# A nanobody against Ccel_0587

The target is Ccel_0587, a bacterial protein of the UPF0291 family. Its site spans a helical surface, a short strand and the residues just beyond. The structures and binding outcomes described here are all predicted, and none has been measured.

Target sequence: MEKSRIERLNELAKKAKSGSLTSSELAERDKLRKEYIEAFRANLKATLDNTVIVDADGNRKSLRKDN

Starting nanobody (VHH): EVQLVESGGGLVQPGGSLRLSCAASGFDFDDYWMYWVRQAPGKGLEWVATILRQGDVTYYVDSVKGRFTISRDNAKKSLYLQMNSLRAEDTAVYYCARTFSSDIYPSDADRRFLYRGQGTLVTVSS

Residues are numbered sequentially along each chain, not by an antibody scheme. Every edit is to the binder, and each design is compared with the baseline, the best design so far.

## The loops facing the target's helices

What happens when CDR3 takes Y105→V and P106→W together? Predicted binding is weaker, so the start remains the baseline. There, Y105 lies against target L9, A13, R33 and Y36 and hydrogen-bonds to R33, while the P106 backbone bonds to target Y36. The edited binder cannot be placed reliably, so its contacts are unknown, and neither edit can be blamed alone.

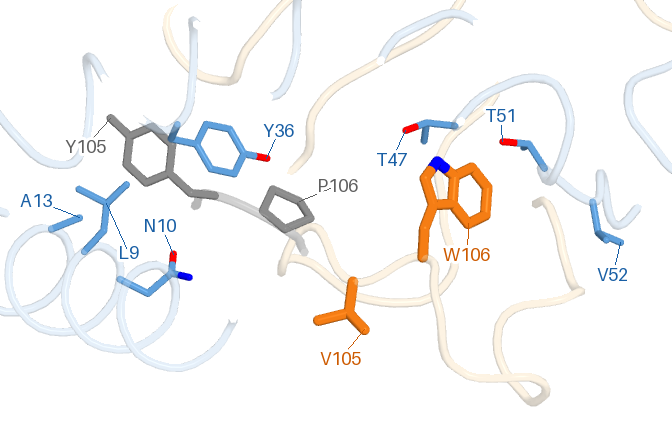
Y105→V and P106→W laid onto the earlier pose, with old side chains gray, new ones orange and target residues, including L9, N10, A13 and Y36, blue. Only one of the repeated predictions is pictured each time, with dashes for its possible hydrogen bonds; only those that persist from model to model count as bonds in the text.

How does R53→E in CDR2 fare alongside F100→M in CDR3? The predicted effect is large and positive, and both edits enter the baseline. R53 puts a positive charge near target K17, whereas E53 forms a salt bridge with target R33. Binder D28 also gains a salt bridge with K17, and position 100 touches target V54 either way. Trading repulsion for attraction is a plausible cause, though the edits are not tested separately.

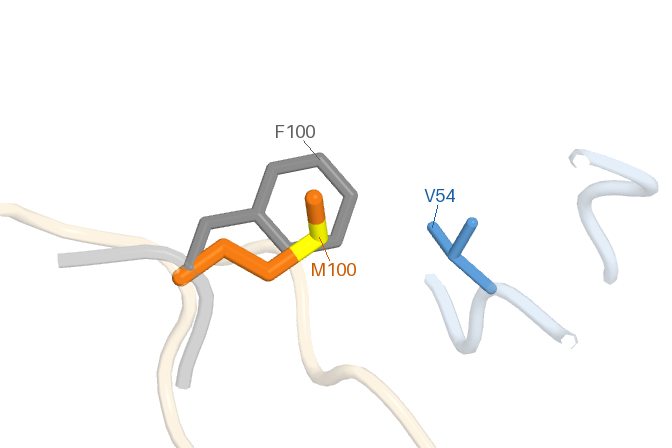
F100→M beside target V54.

What do Q54→E in CDR2 and I104→Y in CDR3 bring? Together they weaken predicted binding and are dropped. E54 stays against target R33 and adds salt bridges to it and to target R29. Y104 keeps the backbone hydrogen bond to target N10 and reaches A13, K14 and K17. These added contacts do not explain the loss.

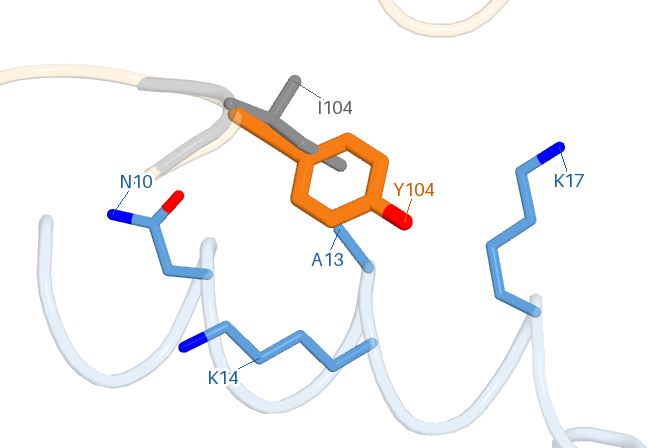
I104→Y with target N10, A13, K14 and K17.

## CDR1 and CDR3, from the helices to the strand

Does pairing D30→E in CDR1 with F113→D in CDR3 matter? Predicted binding is about the same, and the baseline stands. D30 has no steady contact, while the longer E30 makes a salt bridge with target K17. F113 rests on target V52, V54 and R60, and D113 exchanges that packing for a salt bridge with R60. Gains and losses may cancel.

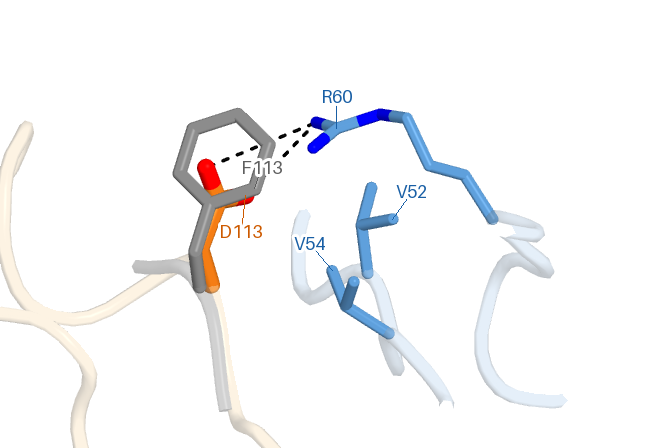
F113→D with target V52, V54 and R60.

What does Y105→N do in CDR3? Its predicted effect is negative, so tyrosine stays. Asparagine still touches target L9 and Y36 and hydrogen-bonds to N10, but loses the packing and hydrogen bond with target R33. The long aromatic side chain probably spans this helical surface in a way a short amide cannot.

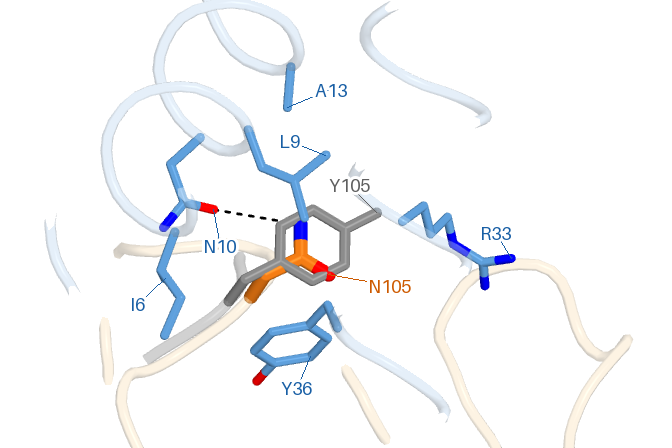
Y105→N among target I6, L9, N10, A13, R33 and Y36.

And D103→T, nearby in the same loop? The predicted effect is neutral, and the edit is not kept. Threonine preserves the contact with target N10 but gives up the salt bridge with target K14, which suggests that this charge pair contributes little.

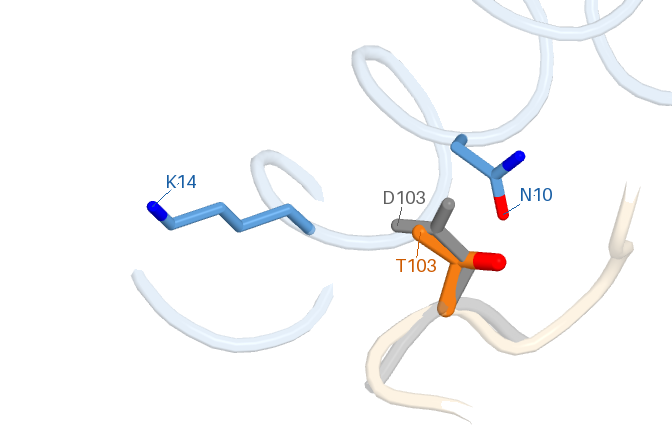
D103→T next to target N10 and K14.

What follows from L114→Q, near the end of CDR3? Predicted binding is far weaker, and the baseline keeps leucine. L114 sits against target T51 and I53 while its backbone hydrogen-bonds to those of V52 and V54, like neighboring strands in a sheet. Q114 loses this pairing and instead touches target V54 and D55, bonding to the D55 backbone. Binder R111 also shifts from target N50 and V52 toward Y36, F40 and T47. A nonpolar side chain here may help hold the strands in register.

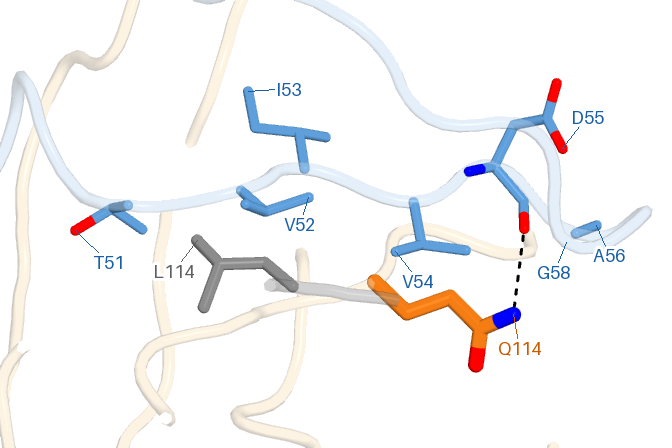
L114→Q along target T51 through A56.

How do the CDR3 edits S107→I and R112→V perform together? They leave predicted binding roughly level, and neither is carried forward. S107 only grazes target I6, whereas isoleucine contacts K3, I6 and E7. V112 loses arginine's contacts with target Y36, F40 and T47, but still touches T51 and keeps the backbone bonds to N50 and V52. The backbone may matter most at 112, unless one edit offsets the other.

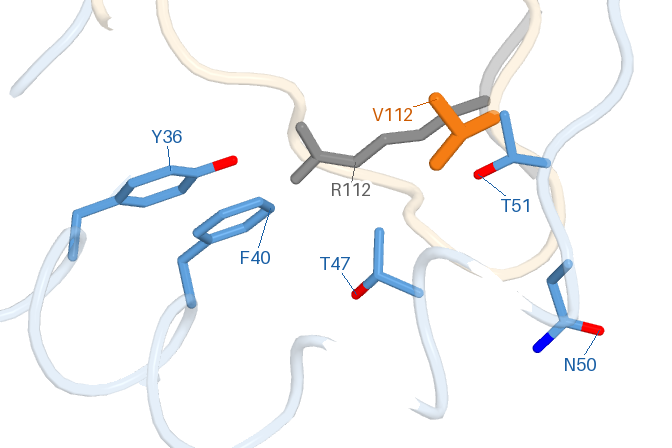
R112→V with target Y36, F40, T47, N50 and T51.

What if D103→F puts an aromatic ring in CDR3? Predicted binding hardly moves, so aspartate remains. Like threonine, phenylalanine touches target N10 and lacks the salt bridge to target K14. This position appears to tolerate quite different chemistries.

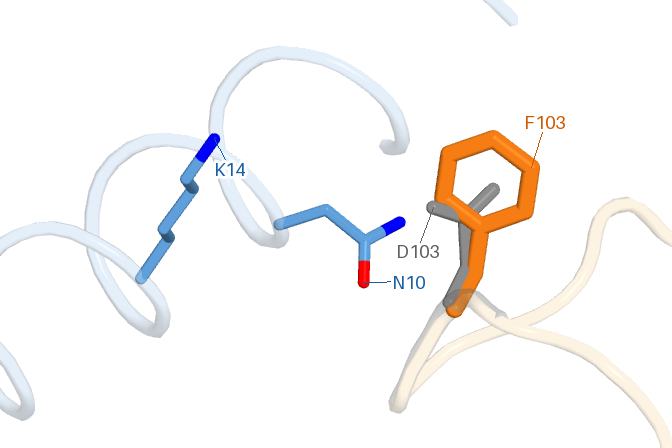
D103→F next to target N10 and K14.

Does Y115→Q, at the end of CDR3, make a difference? The predicted effect is negligible, and the baseline is unchanged. Tyrosine lies against target D55 and A56, while glutamine only brushes target V54. The ring's packing therefore seems dispensable.

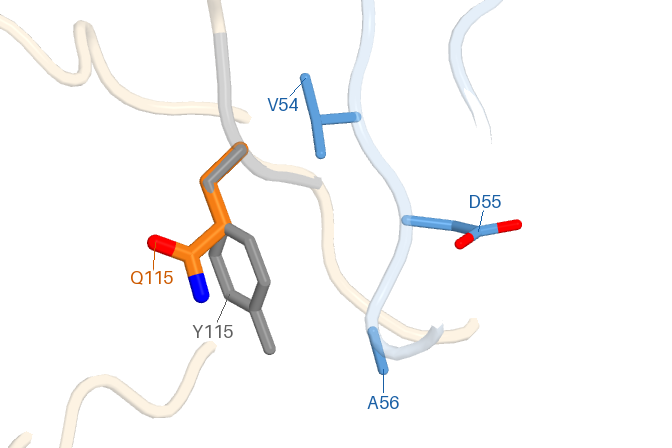
Y115→Q near target V54, D55 and A56.

What comes of P106→M in the middle of CDR3? Predicted binding is stronger, and this design becomes the baseline. Both residues make the same backbone hydrogen bond to target Y36, so the contacts do not explain the gain. Removing proline's rigid ring might let the loop settle more comfortably.

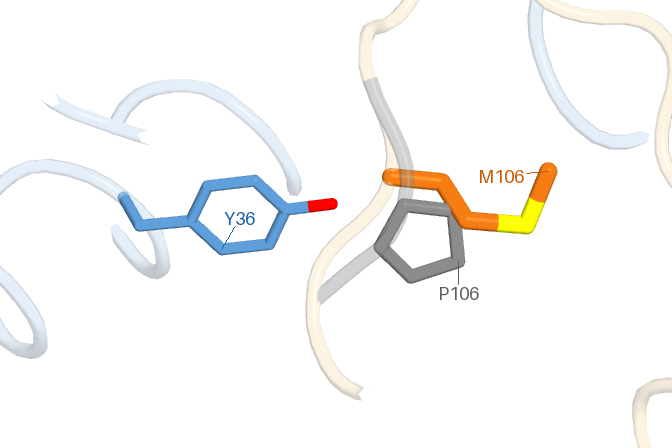
P106→M beside target Y36.

How does L114→Q behave with M106 in place? The predicted effect is again strongly negative, and the edit is discarded. Leucine's packing with target T51 and I53 and its backbone pairing disappear, leaving glutamine in faint contact with target V54. Binder R111 shifts toward the helical surface as before.

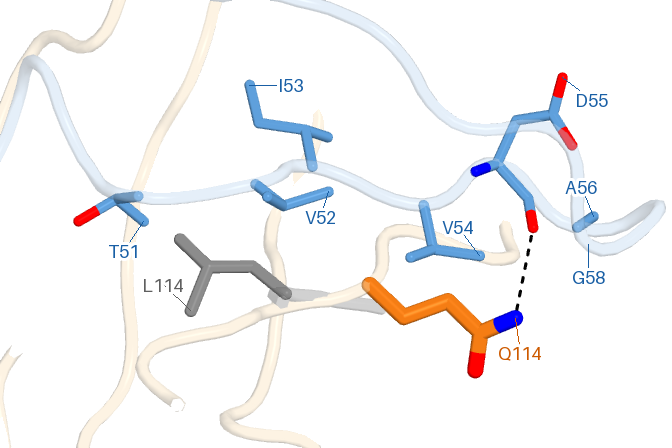
L114→Q with target residues including T51, V52, I53 and V54.

What does removing a hydroxyl through Y115→F do? Predicted binding is essentially unchanged, and tyrosine stays. Phenylalanine covers the same target residues, D55 and A56, so the hydroxyl appears to add little.

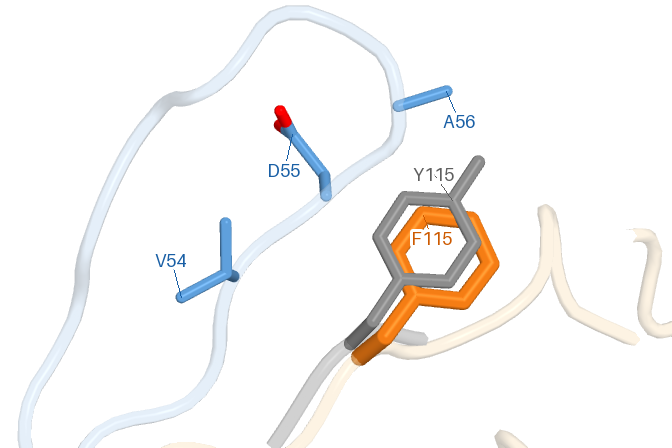
Y115→F near target V54, D55 and A56.

What about L114→H, facing the target strand? This design has much weaker predicted binding and is set aside. Histidine retains the contacts with target T51 and I53 and the backbone pairing, so its own contacts do not account for the drop. Nearby, binder R111 loses target N50, as it does with Q114, and binder R112 loses its hydrogen bond to target Y36. Leucine's shape and nonpolar surface may seat this whole stretch better than either polar replacement.

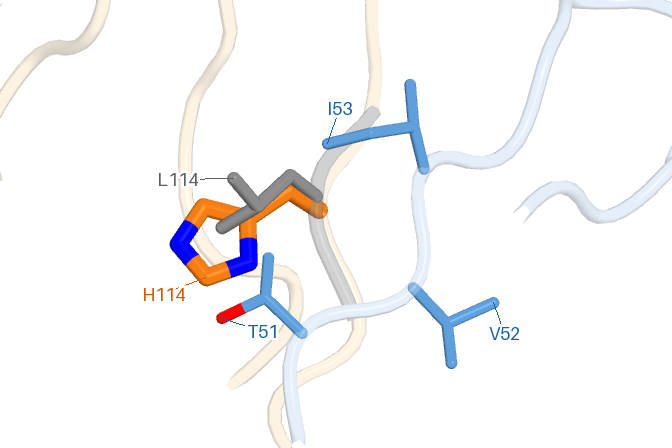
L114→H against target T51, V52 and I53.

## The three CDRs on the helical surface

What happens when E53→D and V57→A shorten two CDR2 side chains? The predicted effect is large and negative, so the baseline holds. D53 keeps the salt bridge with target R33, but A57 loses valine's contact with target I37. Binder Q54 also leaves R33, and binder K43 comes near the like-charged target R64. Lost nonpolar packing, shorter reach at 53 or both could be responsible.

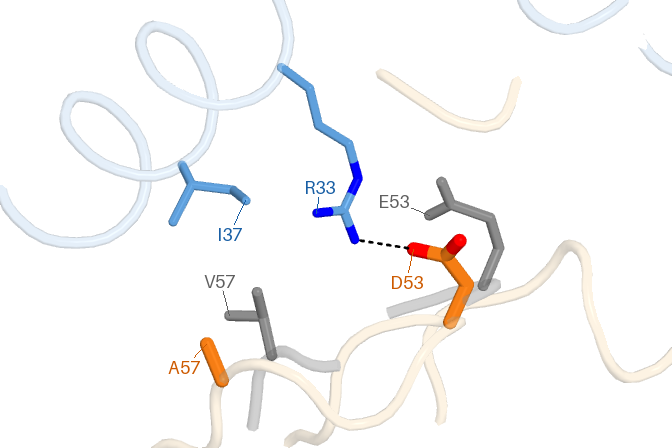
E53→D and V57→A with target R33 and I37.

How does S107→M in CDR3 turn out? Predicted binding stays about level, and serine is retained. Methionine trades a glancing contact with target I6 for packing against target K3. Binder A109 gains a backbone hydrogen bond to target N50, while binder D108 loses its bond to target N43. Extra bulk here brings no evident benefit.

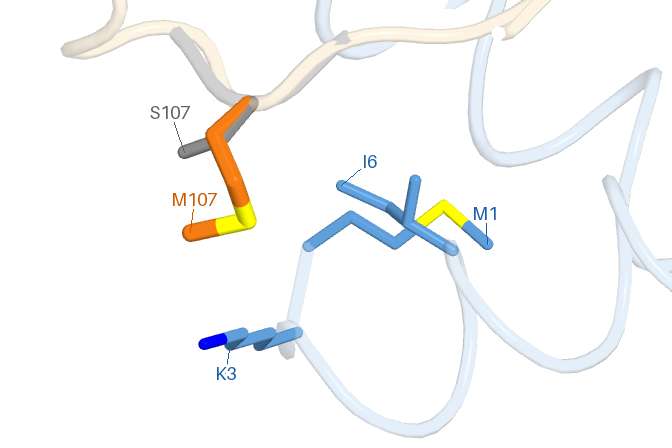
S107→M near target M1, K3 and I6.

What is the effect of W33→H in CDR1? It is predicted to be positive, and the edit joins the baseline. Tryptophan lies against target Y36 and F40, whereas histidine hydrogen-bonds to Y36. Binder T50 and L52 now meet F40, with L52 leaving target I37, and binder M106 and R112 lose their hydrogen bonds to Y36. The smaller ring may give Y36 a polar partner while letting CDR2 close in on F40.

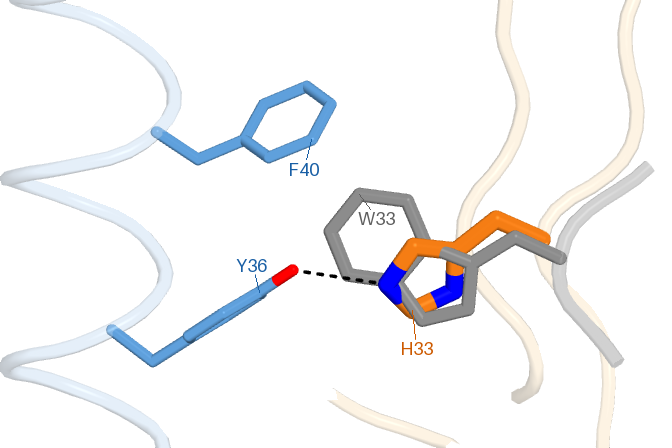
W33→H with target Y36 and F40.

## The whole interface

The best design carries W33→H, R53→E, F100→M and P106→M. Its predicted binding is far stronger than that of the start, and its interface is modelled with confidence.

Its sequence: EVQLVESGGGLVQPGGSLRLSCAASGFDFDDYHMYWVRQAPGKGLEWVATILEQGDVTYYVDSVKGRFTISRDNAKKSLYLQMNSLRAEDTAVYYCARTMSSDIYMSDADRRFLYRGQGTLVTVSS

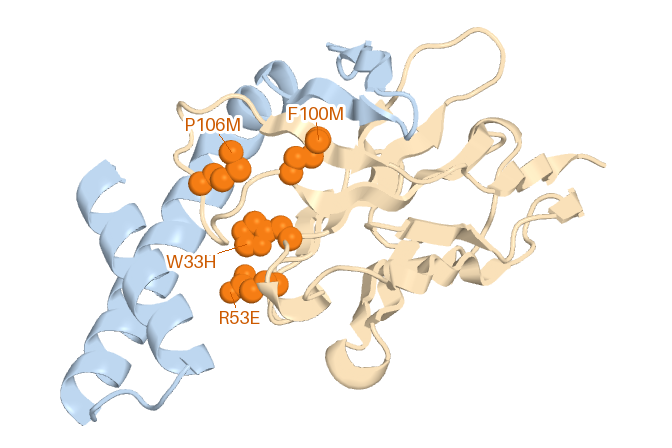
The whole final complex, with the target pale blue, the binder pale orange and the side chains that differ from the start as orange spheres.

Along the target's strand, the predictions favor backbone pairing through binder residues 112, 114 and 116, with leucine at 114 against target T51 and I53. The binder's framework adds nonpolar contacts that no edit tests, including W47 on target L44 and L48.

On the helices, they favor tyrosine at binder position 105, reaching target R33, and histidine at 33, bonding to target Y36. Methionine is preferred to proline at 106. In CDR2, the favored combination is glutamate at 53, facing target R33, with valine at 57 on target I37. Neither is tested alone, nor is methionine at 100.

Binder positions 103, 107 and 115 accept the replacements tried with little predicted change. The predictions argue against polar replacements for binder L114, a small side chain at 105, shortening 53 and 57 together and, probably, a positive charge near target K17.